Mutating a nanobody against a helix-turn-helix domain protein

The target is a helix-turn-helix domain protein from an unclassified Caudoviricetes virus, possibly one domain of it: MKQMKPYGLVDRNIILNKNLSLEAKGIYGILMSLDGTDFELDEICECVSEGKEVVEKALNELVNHGFISFEK

The starting nanobody, numbered sequentially along its chain: QVQLQESGGGLVQPGGSLRLSCAASGSISSLASVGWYRQDPGKGRELVALIILSREPKYAGSVKGRFTISRDNAKNTVYLEMSSLKPEDTAVYYCNAGRVSTTPDGSDFWGQGTQVTVSS

The two are predicted to dock like this:
């Protein structure tokens, strides 16, 4: 598991975006709270009680809005 | 800390078939993407096939309909089924896997490559 920071900074344009689901905003907050910029799915899933399918759906929302990437 | 190792390359006649395998040392189900790239000597690597999360695979136009990417999470292996091979498919084929990244320059994992040669 990556080293966790005591606080994460969130972009208001993402966290207040009405077009993102609660799950997407939650995952975004997790990504901003974990140390580093590159994450495995298991690391993200360990921070939530929901299953991998919910996490993947949230990640797809964030990619579709341009907030994260899966490509180099 | 995923290590990738390709196998299954070789010499084949035009119209032939090959199956490339990419064995992973870590769990591929934890990776956001898996794919195959290829490279001619002196040129950059080009995308051949890619799976992102649970989405439908993407293919380069030049291989669509002839190549199939798949992954078997239980065997921790990514496959590329190649059929109707042409001389222009000759290249070193590389397995690639990626993580979720909050930056556009996130790091990937690469295999060492396996040579595919299609010669008449």

All structures and effects on binding here are a model's predictions, not measurements.

The first trial mutates the binder's Val100 to Gln in CDR3, and the takeaway is that predicted binding deteriorates sharply. Valine packs against the target's Ile44, Leu59 and Phe70 while its backbone hydrogen-bonds to Phe39. The mutant has no reliable placement, plausibly because a polar amide suits this hydrophobic pocket poorly. The starting sequence remains the working design, which changes only when a trial improves on it.

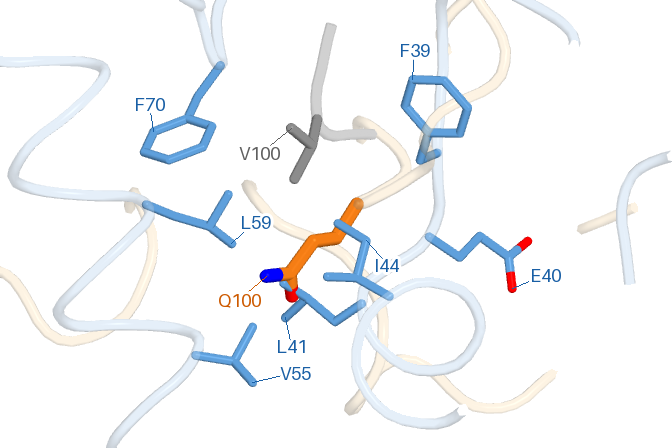
Val100 to Gln, laid onto the earlier pose near target Ile44, Leu59 and Phe70, with the old side chain gray, the new one orange and target residues blue. Each close-up shows one of several predicted models, with close polar atoms joined by dashes; the text goes by what most predictions agree on, which may be fewer bonds.

Asp105 to Arg, also in CDR3, makes the binder bind no differently in the model. Aspartate has no steady target contact and arginine only grazes the target's Lys72, which may explain why reversing the charge matters so little.

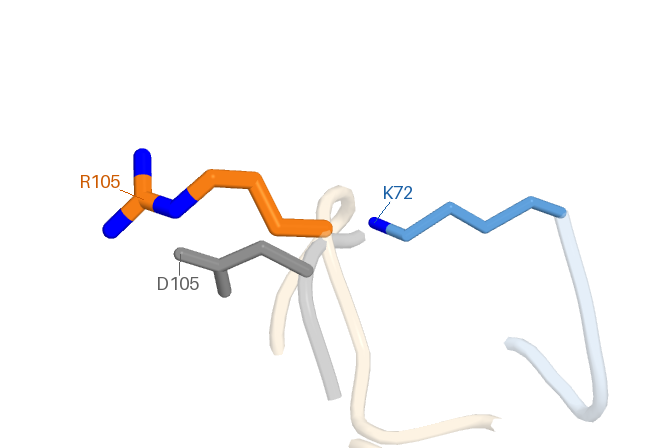
Asp105 to Arg beside target Lys72.

Leu53 to Trp, in CDR2, is a predicted regression from the working design. Leucine rests on the target's Leu41, Glu56 and Phe70. With tryptophan the model cannot settle on a complex, suggesting that the double ring is too bulky here.

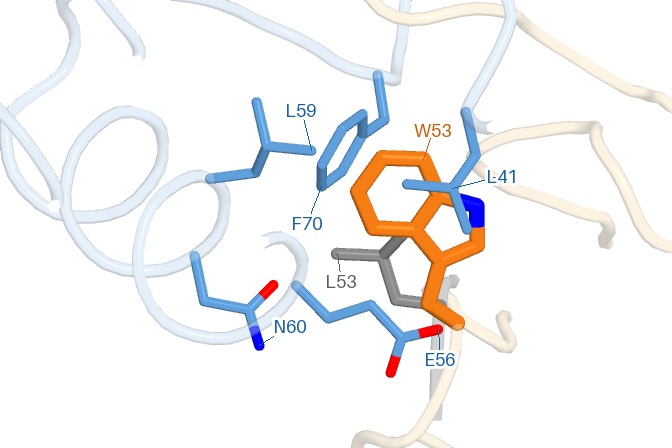
Leu53 to Trp among target Leu41, Glu56 and Phe70.

Next door, Ile52 to Phe leaves the modelled hold on the target about as it was. The ring keeps isoleucine's contact with target Phe70 and also reaches Val63. The binder's Leu50 picks up Phe70, but its Ala32, Ser33 and Leu53 lose it, so gains and losses may cancel.

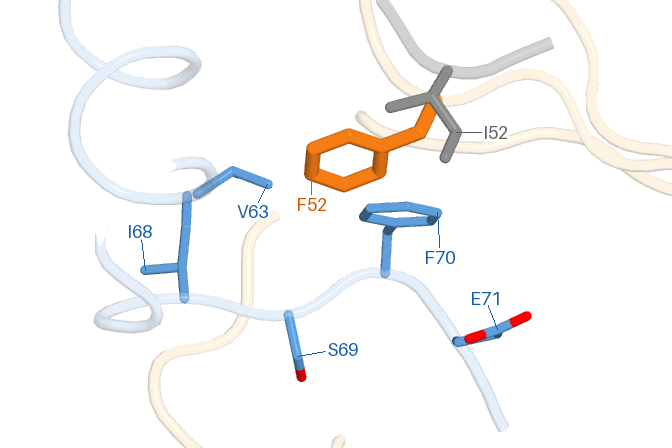
Ile52 to Phe near target Val63 and Phe70.

If the binder is given Thr102 to Ala in CDR3, it is expected to bind worse. Threonine packs against the target's Leu31 and Met32 and hydrogen-bonds to the backbone of Thr37. The mutant cannot be placed with confidence, and alanine is probably too small to fill this spot.

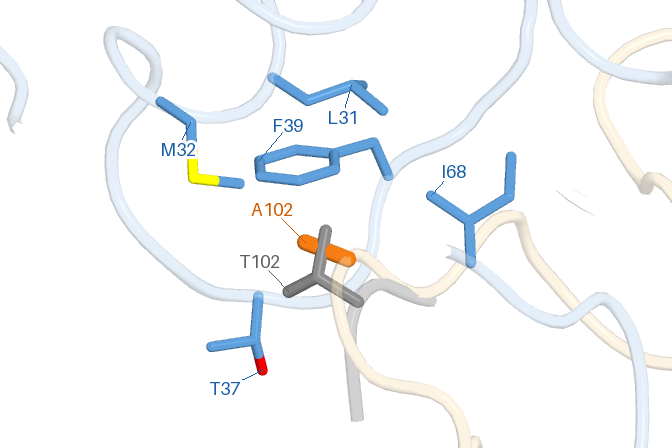
Thr102 to Ala near target Leu31, Met32 and Thr37.

The variant combining Ser29 to Lys and Ser30 to Asp in CDR1 with Leu53 to Asp is predicted to lose much affinity. The serines hydrogen-bond to the target's Lys52, Leu41 and Asp42, and no dependable complex forms in the model after the changes. Each new charge would lie near a like one (target Lys52, Asp42 and Glu56, respectively), so repulsion is plausible, though no single mutation can be blamed.

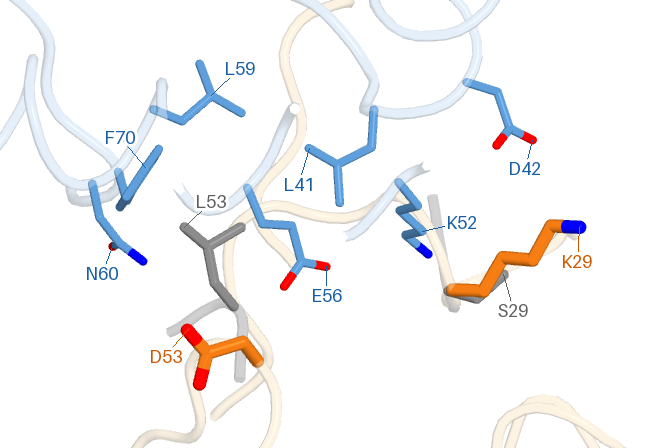
Leu53 to Asp and Ser29 to Lys, laid onto the earlier pose near target Asp42, Lys52 and Glu56.

For Thr103 to Gly, Gly106 to Pro and Asp108 to Glu together in CDR3, computed binding holds steady. Glycine gives up threonine's contacts with target Thr37 and Ser69, while proline settles against Glu71 and Lys72, and glutamate hardly reaches Lys72. The binder's Arg99 also loses its salt bridge to target Asp38. The result looks like an even trade.

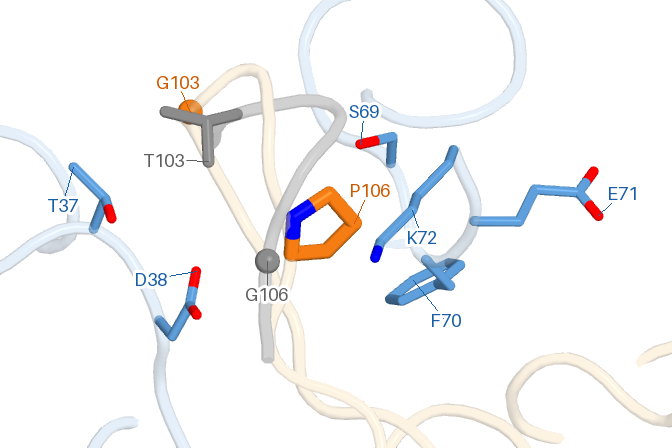
Gly106 to Pro and Thr103 to Gly near target Thr37, Ser69, Glu71 and Lys72.

Asp108 to Glu alone makes no real difference to predicted binding. The longer side chain now lies against target Lys72, which aspartate only brushes, but that contact apparently adds little.

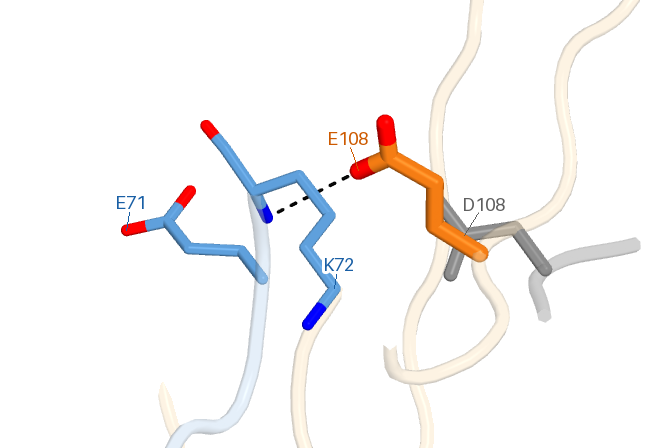
Asp108 to Glu near target Glu71 and Lys72.

Ser54 to Ala, in CDR2, is predicted to match the working design. Serine's hydrogen bond to target Glu56 disappears, while the binder's Leu53 and Arg55 gain packing against target Asn60. The hydroxyl seems dispensable.

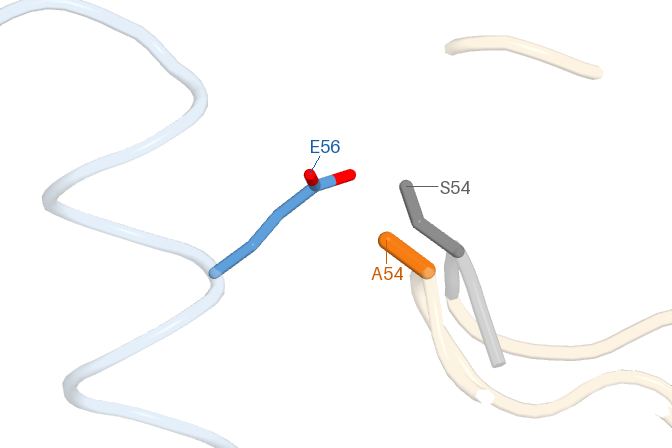
Ser54 to Ala beside target Glu56.

Leu53 to Phe leaves the computed grip essentially unchanged. The ring keeps leucine's partners and adds target Leu59 and Asn60, while the binder's Ser54 loses its bond to Glu56. The site appears to accept a single ring, unlike tryptophan's two, without rewarding it.

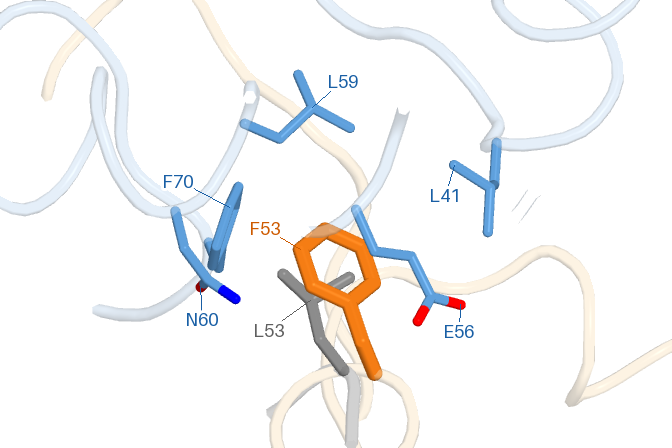
Leu53 to Phe among target Leu41, Glu56, Leu59, Asn60 and Phe70.

Given Gly98 to Ile in CDR3, the binder is expected to bind better. Glycine makes no steady contact, whereas isoleucine packs against the target's Phe70, Glu71 and Lys72, and the binder's framework Tyr37 gains a hydrogen bond to the Lys72 backbone. Filling this vacant space probably outweighs the contacts lost by the binder's Arg99 and Ser101. Ile98 joins the working design.

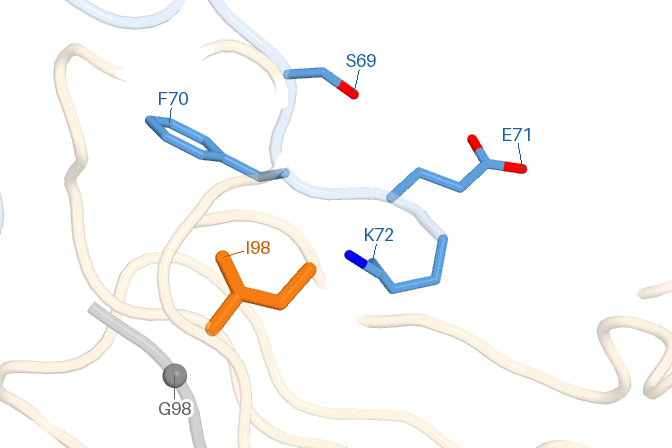
Gly98 to Ile beside target Phe70, Glu71 and Lys72.

The variant with Ser33 to Arg in CDR1, Arg55 to Thr in CDR2 and Val100 to Leu is predicted to lose a great deal of affinity. Ser33 hydrogen-bonds to the backbone of target Phe70, Arg55 bonds to Asn60 and Asn64, and Val100 fills its pocket. With all three altered, the model finds no trustworthy arrangement, and their effects cannot be separated.

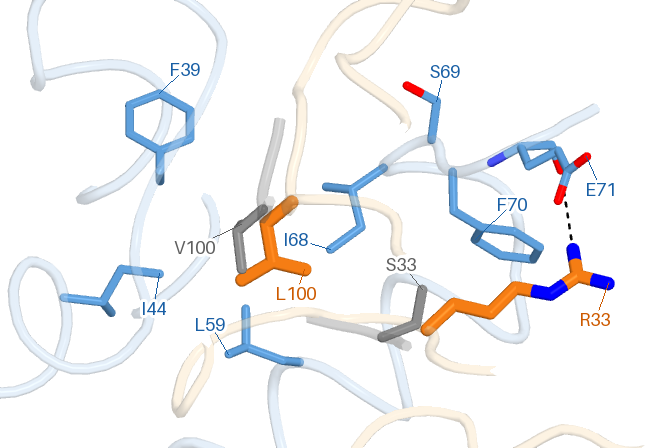
Val100 to Leu and Ser33 to Arg near target Ile44, Leu59 and Phe70.

With Ile52 to Val, predicted binding deteriorates. Valine still touches target Phe70, though the binder's Ser54 loses a backbone hydrogen bond to Glu56. The contacts explain little, but since phenylalanine is tolerated, this position may need at least isoleucine's bulk.

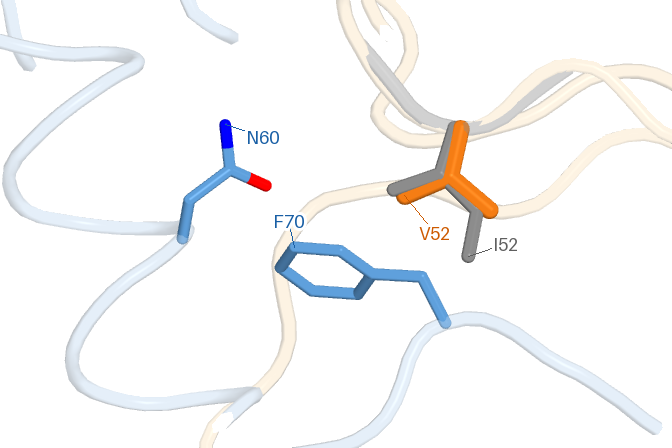
Ile52 to Val near target Asn60 and Phe70.

Ser30 to Trp, Arg99 to Tyr and Val100 to Phe together make the binder bind far worse in the model, with no convincing placement. Tryptophan replaces a small hydrogen-bonding partner of target Asp42, tyrosine removes the salt bridge to Asp38, and phenylalanine may overfill valine's pocket. Any of these could be responsible.

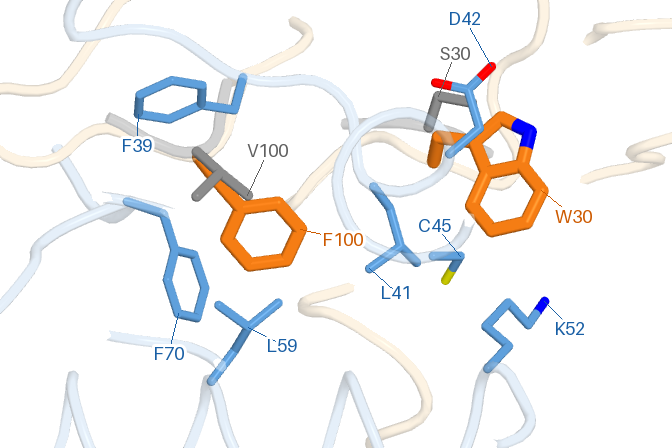
Val100 to Phe and Ser30 to Trp near target Phe39, Asp42, Leu59 and Phe70.

Combining Arg99 to Phe, Ser101 to Leu and Asp108 to Lys in CDR3 brings a large predicted regression. In the working design, Arg99 and Ser101 engage target Asp38, and Asp108 forms a salt bridge with Lys72. The variant has no credible position on the target, perhaps because it strips away this polar pairing and sets lysine against lysine.

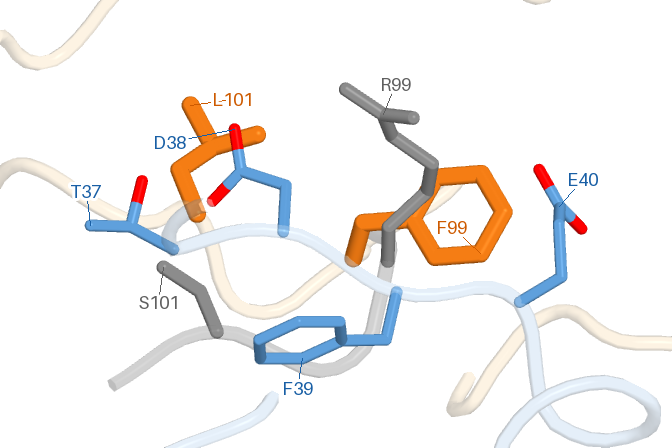
Ser101 to Leu and Arg99 to Phe, laid onto the earlier pose near target Thr37, Asp38 and Glu40.

Ser33 to Leu, Arg55 to Gln and Asp105 to Glu leave the modelled hold much looser and the structure uncertain. Leucine cannot supply serine's hydroxyl to the target's Phe70 backbone, and glutamine has less reach toward Asn60 and Asn64. Asp105 bonds to target Lys72 through its own backbone, making it the least likely culprit, though nothing is isolated here.

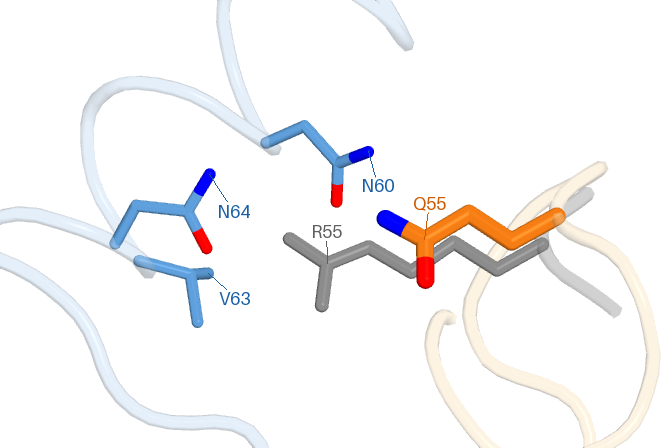
Arg55 to Gln near target Asn60, Val63 and Asn64.

If the binder receives Leu53 to Ile, Thr102 to Ile and Gly106 to Pro, it is expected to bind better. Ile102 keeps the packing on target Leu31 and Met32 and the backbone bond to Thr37, and adds packing on Thr37 and Phe39. Pro106 meets target Lys72, while Ile53 retains Glu56 and Phe70 but loses Leu59. Fuller packing at 102 would fit the earlier alanine result, but the credit belongs to the set, and all three enter the working design.

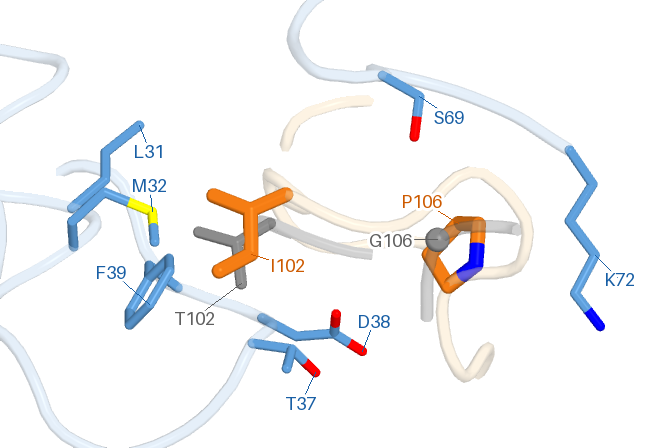
Thr102 to Ile and Gly106 to Pro near target Leu31, Met32, Phe39 and Lys72.

The variant with Ser27 to Lys and Leu31 to Phe in CDR1, plus Ser54 to Gly, is predicted to gain considerable affinity. Lys27 forms a salt bridge with target Asp42, which the binder's Ser30 releases. Phe31, like the leucine before it, has no steady target contact. Gly54 gives up the bond to Glu56, and neighboring Ile53 gains target Leu41 and Leu59. Charge pairing and closer CDR2 packing may both contribute, and all three mutations are kept.

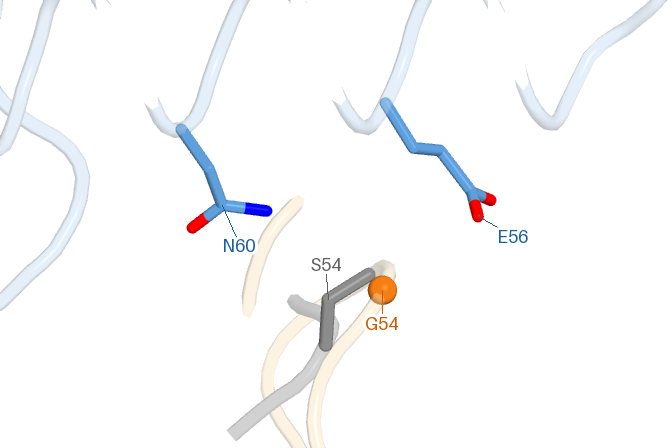
Ser54 to Gly near target Glu56 and Asn60.

For Ser101 to Lys, the takeaway is a steep fall in predicted binding. Serine hydrogen-bonds to the target's Asp38 and to the backbones of Thr37 and Ser69, whereas lysine merely leans on Asp38. An opposite charge apparently cannot replace a small, well-placed hydroxyl, so serine stays.

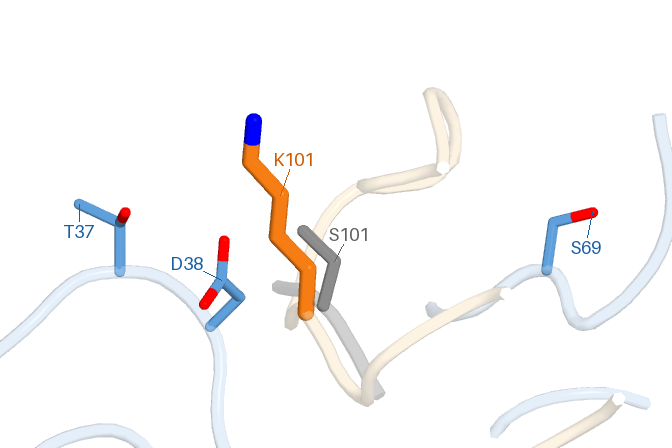
Ser101 to Lys near target Thr37, Asp38 and Ser69.

The best design overall carries Lys27, Phe31, Ile53, Gly54, Ile98, Ile102 and Pro106, and is predicted to bind far better than the start, with a confidently modelled interface: QVQLQESGGGLVQPGGSLRLSCAASGKISSFASVGWYRQDPGKGRELVALIIIGREPKYAGSVKGRFTISRDNAKNTVYLEMSSLKPEDTAVYYCNAIRVSITPDPSDFWGQGTQVTVSS

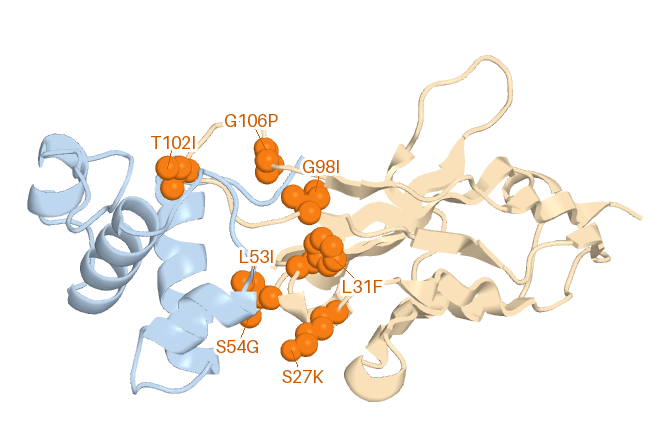
The whole final complex, with the target pale blue, the binder pale orange and side chains that differ from the start as orange spheres.

The predictions favor a binder that covers this target's hydrophobic surface with well-sized side chains. CDR3 carries much of the interface: Val100 sits against target Ile44, Leu59 and Phe70, Ile102 against Leu31, Met32 and Phe39, and Ile98 along Phe70 to Lys72. In CDR2, positions 52 and 53 suit medium hydrophobic residues or phenylalanine, while 54 needs no hydroxyl.

Around that core, the predictions favor keeping Ser101 and CDR3's backbone bonds to target Thr37, Phe39 and Ser69. The best design also pairs charges, with binder Lys27, Arg99 and Arg55 facing target Asp42, Glu40 and Glu71, and binder Asp105 and Asp108 facing Lys72. The predictions argue against glutamine at 100, lysine at 101, tryptophan at 53, and shrinking 52 or 102. Binder Ser30, Ser33, Arg55 and Arg99 also seem best left alone, though they are only ever mutated alongside other residues.